The target is a phage tail protein from Alteromonadaceae.

Target sequence, possibly one domain of the protein: MKPLPKLYTNSHYPLTLIYKDKDGVPIDITGYTAKLVIRRSLYTTPEIEKTATIGGLDGEITFTVEPADTVDILEADVDAAKYLMGAVMTDTAGKTLTILQSQIEVRRNIVQS

Starting nanobody, numbered sequentially along the chain: EVQLVESGGGLVQTGDSLRLSCAASGSDEIFDAMAWFRQAPGKQRELVARVIKSGRLDYADFAKVRFTISRDTAKQTVYLQMSSLRPEDTAVYYCAVDLGVIRYWGQGTQVTVSS

Computed backbone of the complex, before any changes:
């Protein structure tokens, strides 16, 4: 599992994913789409869903979780919790590929306003 | 968490050389790639050079004669040697590393090349 930066509530969280070939060379993904989901469990409604900005030639997939997405994500009196984080990408032929299956720690921001 | 610290930027004159350094911390794994990007005011960020885990080097056309990327794996550090600098090289230079599918970005270091 690759380390992910912690997500602080009420803050911007940019996430950059790179789609690469077997040799680690980024692939041209012009025309693709991608979706990020953050959820408490596999059996609940996702707390966050985001659509990517696609970087094209450099295989770059950018998601930005915004302050409004996370202001109420944690339950009362909970300072931190682990969430599931996943991303899928859909190519121009409609084929869907999983590009991220991970966990992320969500922490309550000390700065709440 | 992976953190990147760029250094070596500054104000120089046309024709000068600069060496940028980027030290990565927060992971013991060998990065899949280490790279330099740049962004001039009002322009999109663009690749300058990249070194892949296998040792393959990729350069943008503008960089392949004048710039050299290198890596010190033991120090988790990537360098960009820039020579024959021109005013159009003026930009914020960003270090990036790829670990798995995730690209991590540095905060950037300003390079300014005066006439």
């Amino acid at each position: 599992m690759k380390p992910l930066p912690k997500l602080y509530t009420n803050s911007h969280y940019p996430l950059t994913l790179i789609y690469k070939d077997k040799d680690g060379v980024p692939i041209d993904i012009t025309g693709y789409t991608a979706k990020l989901v953050i959820r408490r469990s596999l059996y609940t409604t996702p707390e966050i869903e985001k659509t990517a900005t696609i970087g094209g030639l450099d295989g770059e997939i950018t998601f930005t979780v915004e302050p409004a997405d996370t202001v109420d994500i944690l339950e009362a009196d909970v300072d931190a919790a682990k969430y599931l984080m996943g991303a899928v990408m859909t190519d121009t032929a409609g084929k869907t590929l999983t590009i991220l299956q991970s966990q992320i720690e969500v922490r309550r921001n000390i700065v709440q306003s | 968490e992976v953190q990147l610290v760029e250094s070596g930027g500054g104000l120089v004159q046309t024709g000068d050389s600069l060496r940028l350094s980027c030290a990565a911390s927060g992971s013991d794994e060998i990065f899949d790639a280490m790279a330099w990007f740049r962004q001039a005011p009002g322009k999109q960020r663009e690749l300058v050079a990249r070194v892949i885990k296998s040792g393959r080097l990729d350069y943008a056309d503008f960089a392949k004669v004048r710039f050299t990327i290198s890596r010190d794996t033991a120090k988790q550090t990537v360098y960009l040697q820039m020579s024959s600098l021109r005013p159009e090289d003026t930009a914020v230079y960003y270090c990036a590393v790829d670990l798995g599918v995730i690209r991590y970005w540095g905060q950037g270091t300003q390079v300014t090349v005066s006439s």

All structures and binding effects here are model predictions, and experiments might show something different.

## Mutant 1: CDR3 positions 98, 101 and 103

With D98->E/V101->P/R103->K in the binder, predicted affinity rises. D98 only grazes target I18 and K20, whereas the longer E98 packs against I18 and forms a salt bridge with K20. P101 keeps valine's backbone hydrogen bond to target I18, and its ring may stiffen the loop. K103 keeps arginine's backbone bond to target T16 and salt bridge to E60, though it gives up contacts with I18 and D58.

The new salt bridge is a plausible source of the gain, but the three mutations are not tested separately. This mutant becomes the parent sequence, on which further mutations are made.

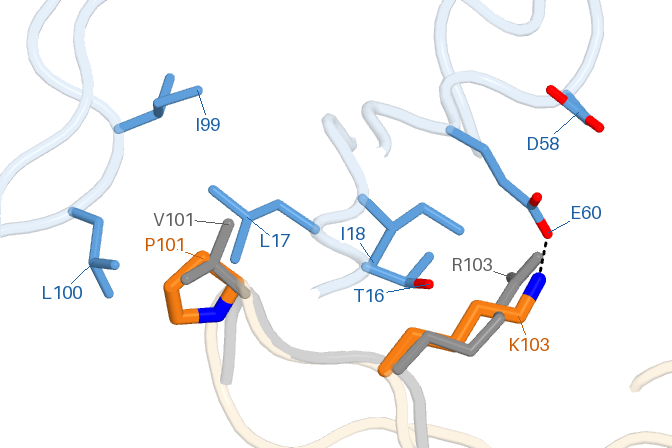
R103->K and V101->P near target T16, I18, D58 and E60, with old side chains gray, new ones orange and target residues blue. Here and below, any dashes link polar atoms that lie close in one sampled model; the text follows the consensus of the predictions, so the two can differ.

## Mutant 2: positions 56 and 101

R56->K/P101->I leaves predicted affinity about the same. In CDR2, K56 loses most of arginine's packing against target V25. In CDR3, I101 keeps the backbone bond to target I18 and adds hydrophobic contacts with L17 and I99, while binder I102 loses its contact with target L100. The gains and losses may cancel, and neither mutation is kept.

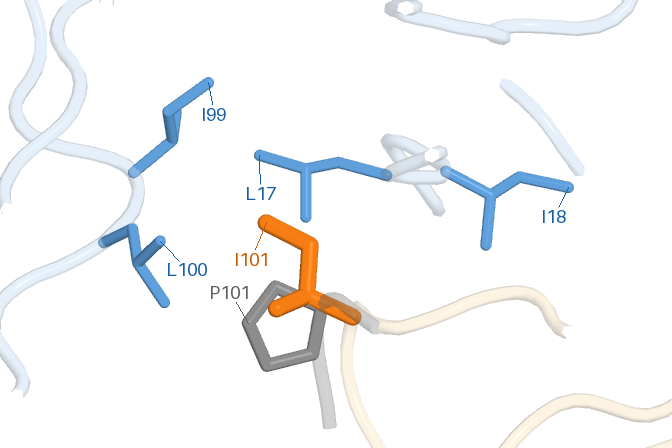
P101->I beside target L17, I18, I99 and L100.

## Mutant 3: three CDR2 positions

Predicted affinity falls sharply with R50->W/I52->N/R56->V. In the parent sequence, R50 donates a hydrogen bond to the backbone of target G24 and lies against P26. Binder R56 rests on target V25, and binder I52 skims the same loop. The mutant cannot be placed reliably on the target, so its contacts are unknown. Removing both long, flexible arginines may release this loop. The parent sequence stays.

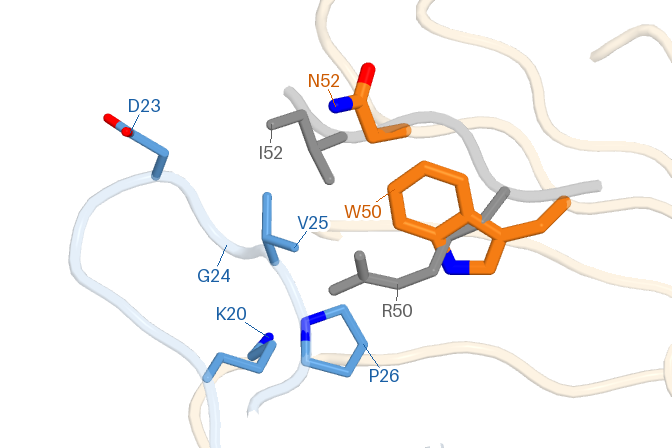
R50->W and I52->N with target K20 and the loop from D23 to P26.

## Mutant 4: CDR3 positions 100 and 104

G100->E/Y104->L makes little difference to predicted affinity. The backbone of G100 hydrogen-bonds to target K20. E100 instead packs against that lysine, without forming the salt bridge their charges might suggest. L104, like the tyrosine before it, only brushes the target's N-terminal segment, and binder E29 loses its packing on target K2. The pair is tolerated but not carried forward.

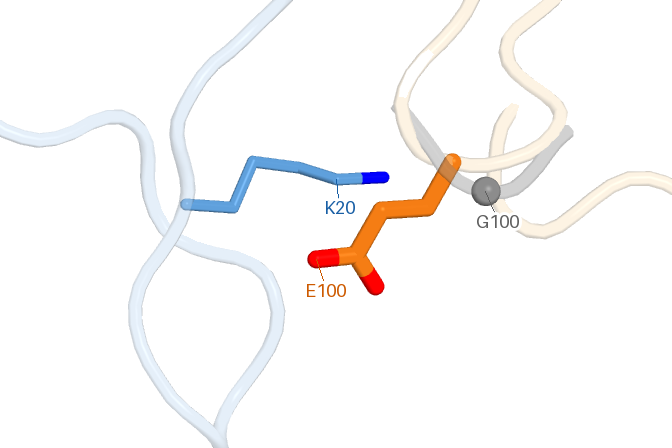
G100->E next to target K20.

## Mutant 5: charges at 29 and 104

After E29->R/Y104->D, predicted affinity falls steeply, and no dependable binding pose emerges. In the parent sequence, E29 of CDR1 lies against target K2, so an arginine there could be repelled. D104 also puts a charge where tyrosine lightly touches target K2 and the nonpolar P3 and P5. Either change could be responsible, and both are dropped.

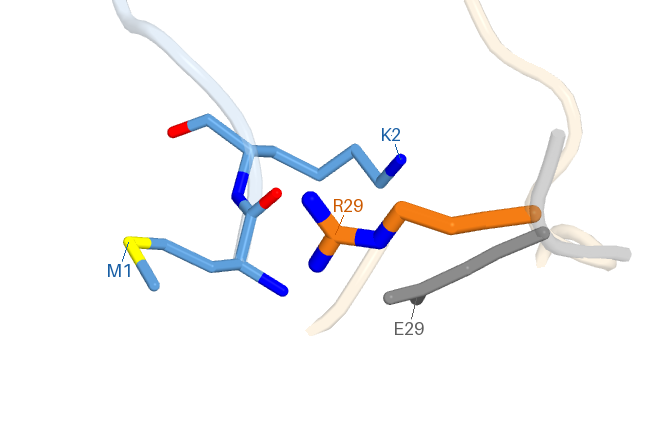
E29->R laid onto the parent's pose, near target M1 and K2.

## Mutant 6: positions 50, 99 and 100

R50->Y/L99->Q/G100->S brings a large fall in predicted affinity. All three original residues make contacts: R50 with target G24 and P26, L99 with target K2, and G100 with target K20. The mutant's placement is too uncertain to show what replaces them. Tyrosine may fail to reproduce arginine's hydrogen bond, and serine may restrict a backbone shape that glycine allows. The parent sequence is unchanged.

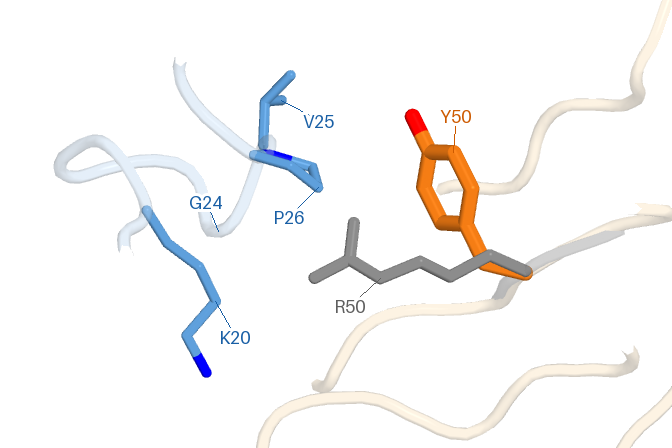
R50->Y overlaid on the parent's pose, with target K20, G24, V25 and P26.

## Mutant 7: rings at 100 and 102

For G100->P/I102->F, predicted affinity falls a long way. F102 reaches more of the target than isoleucine does, adding P3, L15 and L17 to L4 and L100. However, P100 trades the hydrogen bond to target K20 for packing on I18, and binder R50 loses its hold on target G24 and P26.

The rigid proline or the bulky phenylalanine may shift the binder, so that extra packing in one place costs contacts in another. Neither is kept.

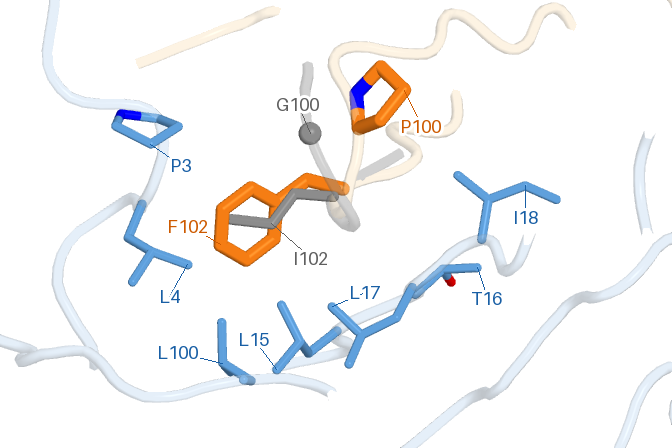
I102->F and G100->P among target P3, L4, L15, L17, I18 and L100.

## Mutant 8: aliphatic residues at 52 and 104

Predicted affinity rises with I52->L/Y104->I. Two glancing contacts turn into packing: L52 against target G24, and I104 against target P3. The binder's N-terminus also joins in, with backbone hydrogen bonds from E1 to target K2 and from V2 to target P3, while binder E29 and L99 stop packing on K2.

Leucine branches farther from the backbone than isoleucine, which may help it reach the glycine, and the compact I104 may fit the proline ring better than tyrosine does. Both mutations enter the parent sequence.

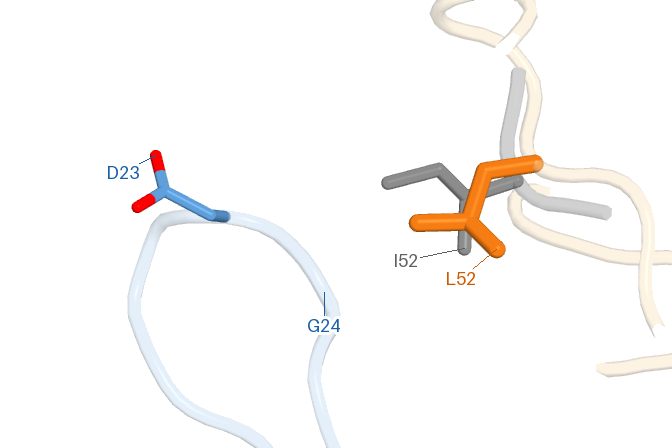
I52->L beside target D23 and G24.

## Mutant 9: basic residues at 99 and 103

With L99->K/K103->R, predicted affinity falls. L99 packs on target P3 in the current parent sequence, but K99 hardly reaches it. R103 keeps the main contacts that lysine now makes with target T16, I18 and E60. Elsewhere, binder D32 loses its salt bridge to target K20, V2 its backbone bond to target P3, and E98 its packing on target I18.

A charge beside the nonpolar proline may unsettle the interface, although R103 could contribute too. The mutant is set aside.

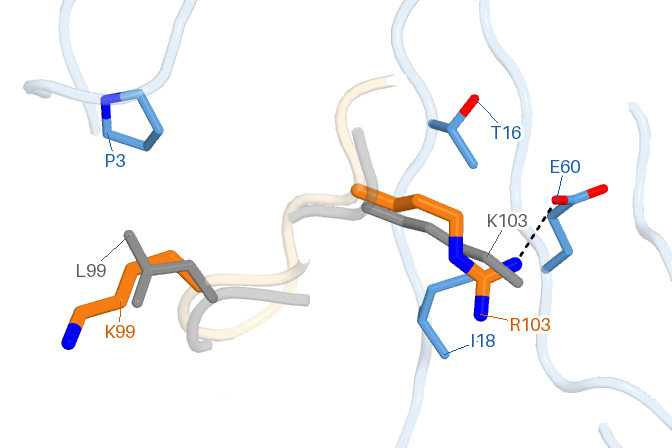
K103->R and L99->K with target P3, T16, I18 and E60.

## Mutant 10: one mutation in each CDR

G26->L/L52->I/L99->F makes predicted affinity fall sharply. L26 gains a contact with target P3, and F99 packs on that proline as leucine does, but binder I104 loses it. Three large side chains may be competing for one small residue. Meanwhile, I52 gives up the packing against target G24. These modest contact changes do not fully explain so large a fall. The parent sequence stands.

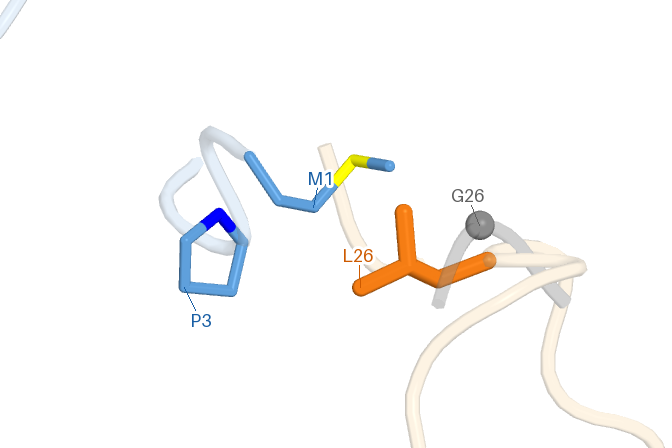
G26->L near target M1 and P3.

## Mutant 11: positions 52, 101 and 103

Predicted affinity falls with L52->T/P101->I/K103->R. The shorter T52 has no steady contact with the target. I101 again packs on target L17 and I99, and R103 preserves the salt bridge to target E60. Binder R56 gains packing on target V25, but binder E1 and V2 lose their backbone bonds to the target's N-terminal segment.

Those bonds and the lost L52 contact may account for the result. K103->R also appears in mutant 9, but never alone, so its share is uncertain. None of these mutations is retained.

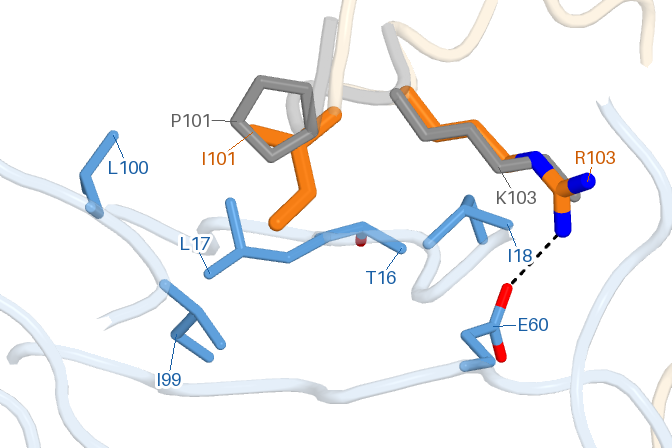
K103->R and P101->I beside target T16, L17, I18, E60 and I99.

## Mutant 12: positions 27 and 99

S27->W/L99->T produces a rise in predicted affinity. S27 in CDR1 makes no lasting contact, whereas W27 lies across target M1, K2 and P3, and neighbouring binder D28 now packs on M1. T99 maintains the contact with target P3 using a smaller side chain.

Tryptophan's broad ring suits methionine, proline and the aliphatic part of lysine, which probably helps, though its effect cannot be separated from that of T99. This mutant becomes the parent sequence.

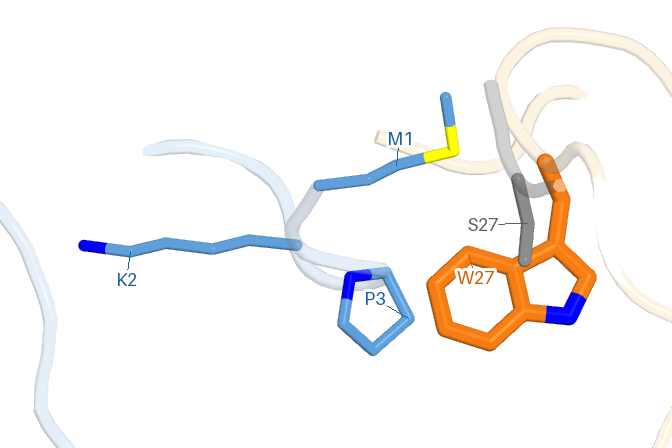
S27->W with target M1, K2 and P3.

## Mutant 13: positions 28 and 98

With D28->L/E98->D, predicted affinity falls steeply, and the model finds no convincing pose. In the parent sequence, D28 touches target M1, and E98 reaches target I18 and K20. Aspartate keeps the charge at 98 but is one methylene shorter, and it scarcely reaches those residues in the starting design. Lost reach is a reasonable explanation, although L28 may also disturb CDR1. Both mutations are discarded.

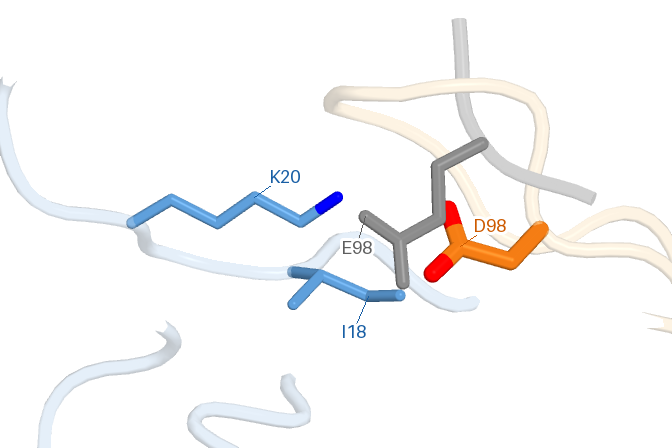
E98->D beside target I18 and K20.

## Mutant 14: positions 52 and 98

A large fall in predicted affinity follows L52->S/E98->Y. There is no trustworthy complex to inspect. Tyrosine cannot replace the salt bridge from E98 to target K20, and serine is probably too small to cover target G24 as L52 does. The parent sequence keeps both original residues.

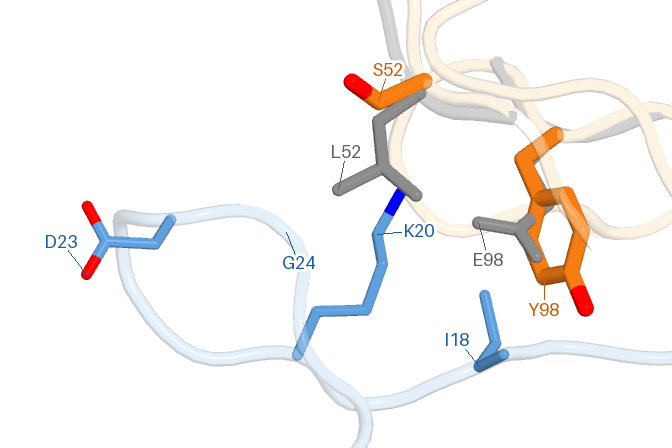
E98->Y and L52->S laid onto the parent's pose, with target I18, K20, D23 and G24.

## Mutant 15: positions 50, 101 and 104

For R50->M/P101->V/I104->M, predicted affinity falls greatly, leaving the binder's position unresolved. Methionine's side chain cannot donate the hydrogen bond that R50 makes to target G24, and the flexible M104 may sit less snugly on target P3. V101 supports the backbone bond to target I18 in the starting design, so it seems a less likely cause. The mutant is not adopted.

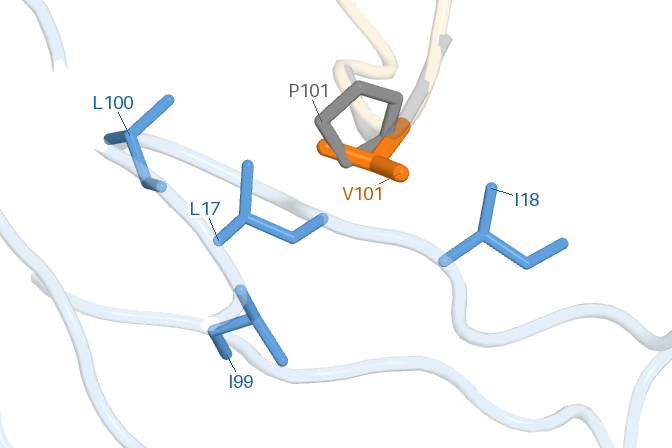
P101->V near target L17, I18, I99 and L100.

## Mutant 16: positions 50 and 101

Predicted affinity falls sharply with R50->S/P101->E, again without a reliable pose. S50 probably cannot reach target G24 and P26 as arginine does. E101 would put a charge near the hydrophobic target residues L17 and I99, possibly disturbing the backbone bond to I18. The parent sequence is retained.

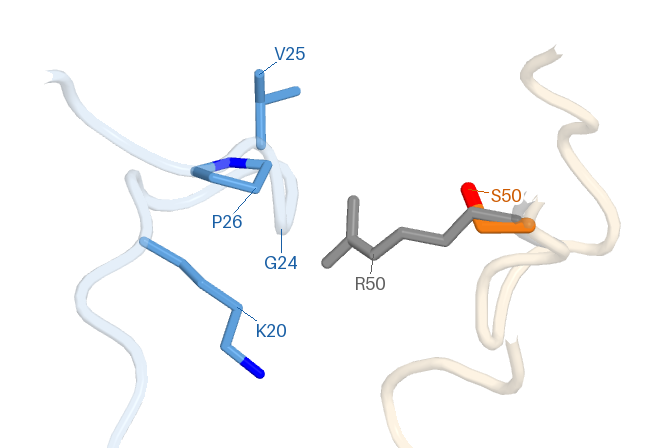
R50->S overlaid on the parent's pose, near target K20, G24, V25 and P26.

## What this target wants

The best design is mutant 12, whose predicted affinity is far above that of the starting nanobody. It carries S27->W/I52->L/D98->E/L99->T/V101->P/R103->K/Y104->I.

Final sequence: EVQLVESGGGLVQTGDSLRLSCAASGWDEIFDAMAWFRQAPGKQRELVARVLKSGRLDYADFAKVRFTISRDTAKQTVYLQMSSLRPEDTAVYYCAVETGPIKIWGQGTQVTVSS

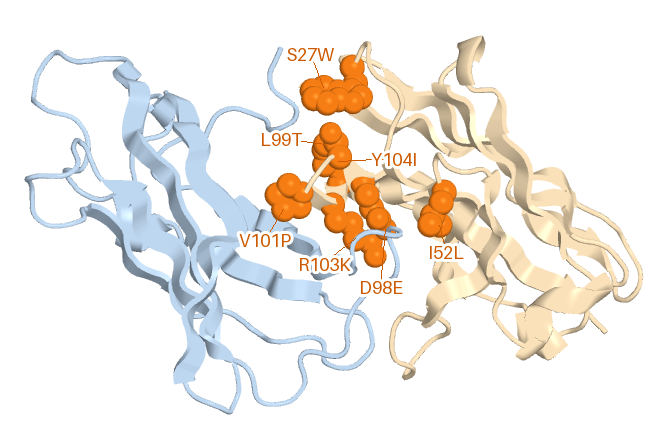
The final complex, with the target pale blue, the binder pale orange and side chains that differ from the start as orange spheres.

The predictions favor a CDR3 that pairs with the target's strand through backbone bonds from P101 to target I18 and K103 to target T16. Around this pairing, I102 supplies aliphatic packing on target L4 and L100, and framework W105 hydrogen-bonds to target T16. Complementary charges flank it: K103 meets target E60, while D32 and the long acidic E98 meet target K20, which also bonds to the backbone of binder G100.

At the target loop from G24 to P26, the favored binder residues are arginine at 50 and leucine at 52. Although R50 sits near the like charge of target K20, every mutant replacing it has far lower predicted affinity, always alongside other mutations. At the target's N-terminus, the predictions favor a broad aromatic at binder position 27, compact uncharged side chains at 99 and 104, and backbone pairing through binder E1 and V2.

The combined mutants argue against shortening or neutralizing binder E98, shrinking L52, introducing charge at 99, 101 or 104, and pairing proline at 100 with phenylalanine at 102. Added bulk, as around target P3, appears unhelpful when it displaces contacts the binder already makes.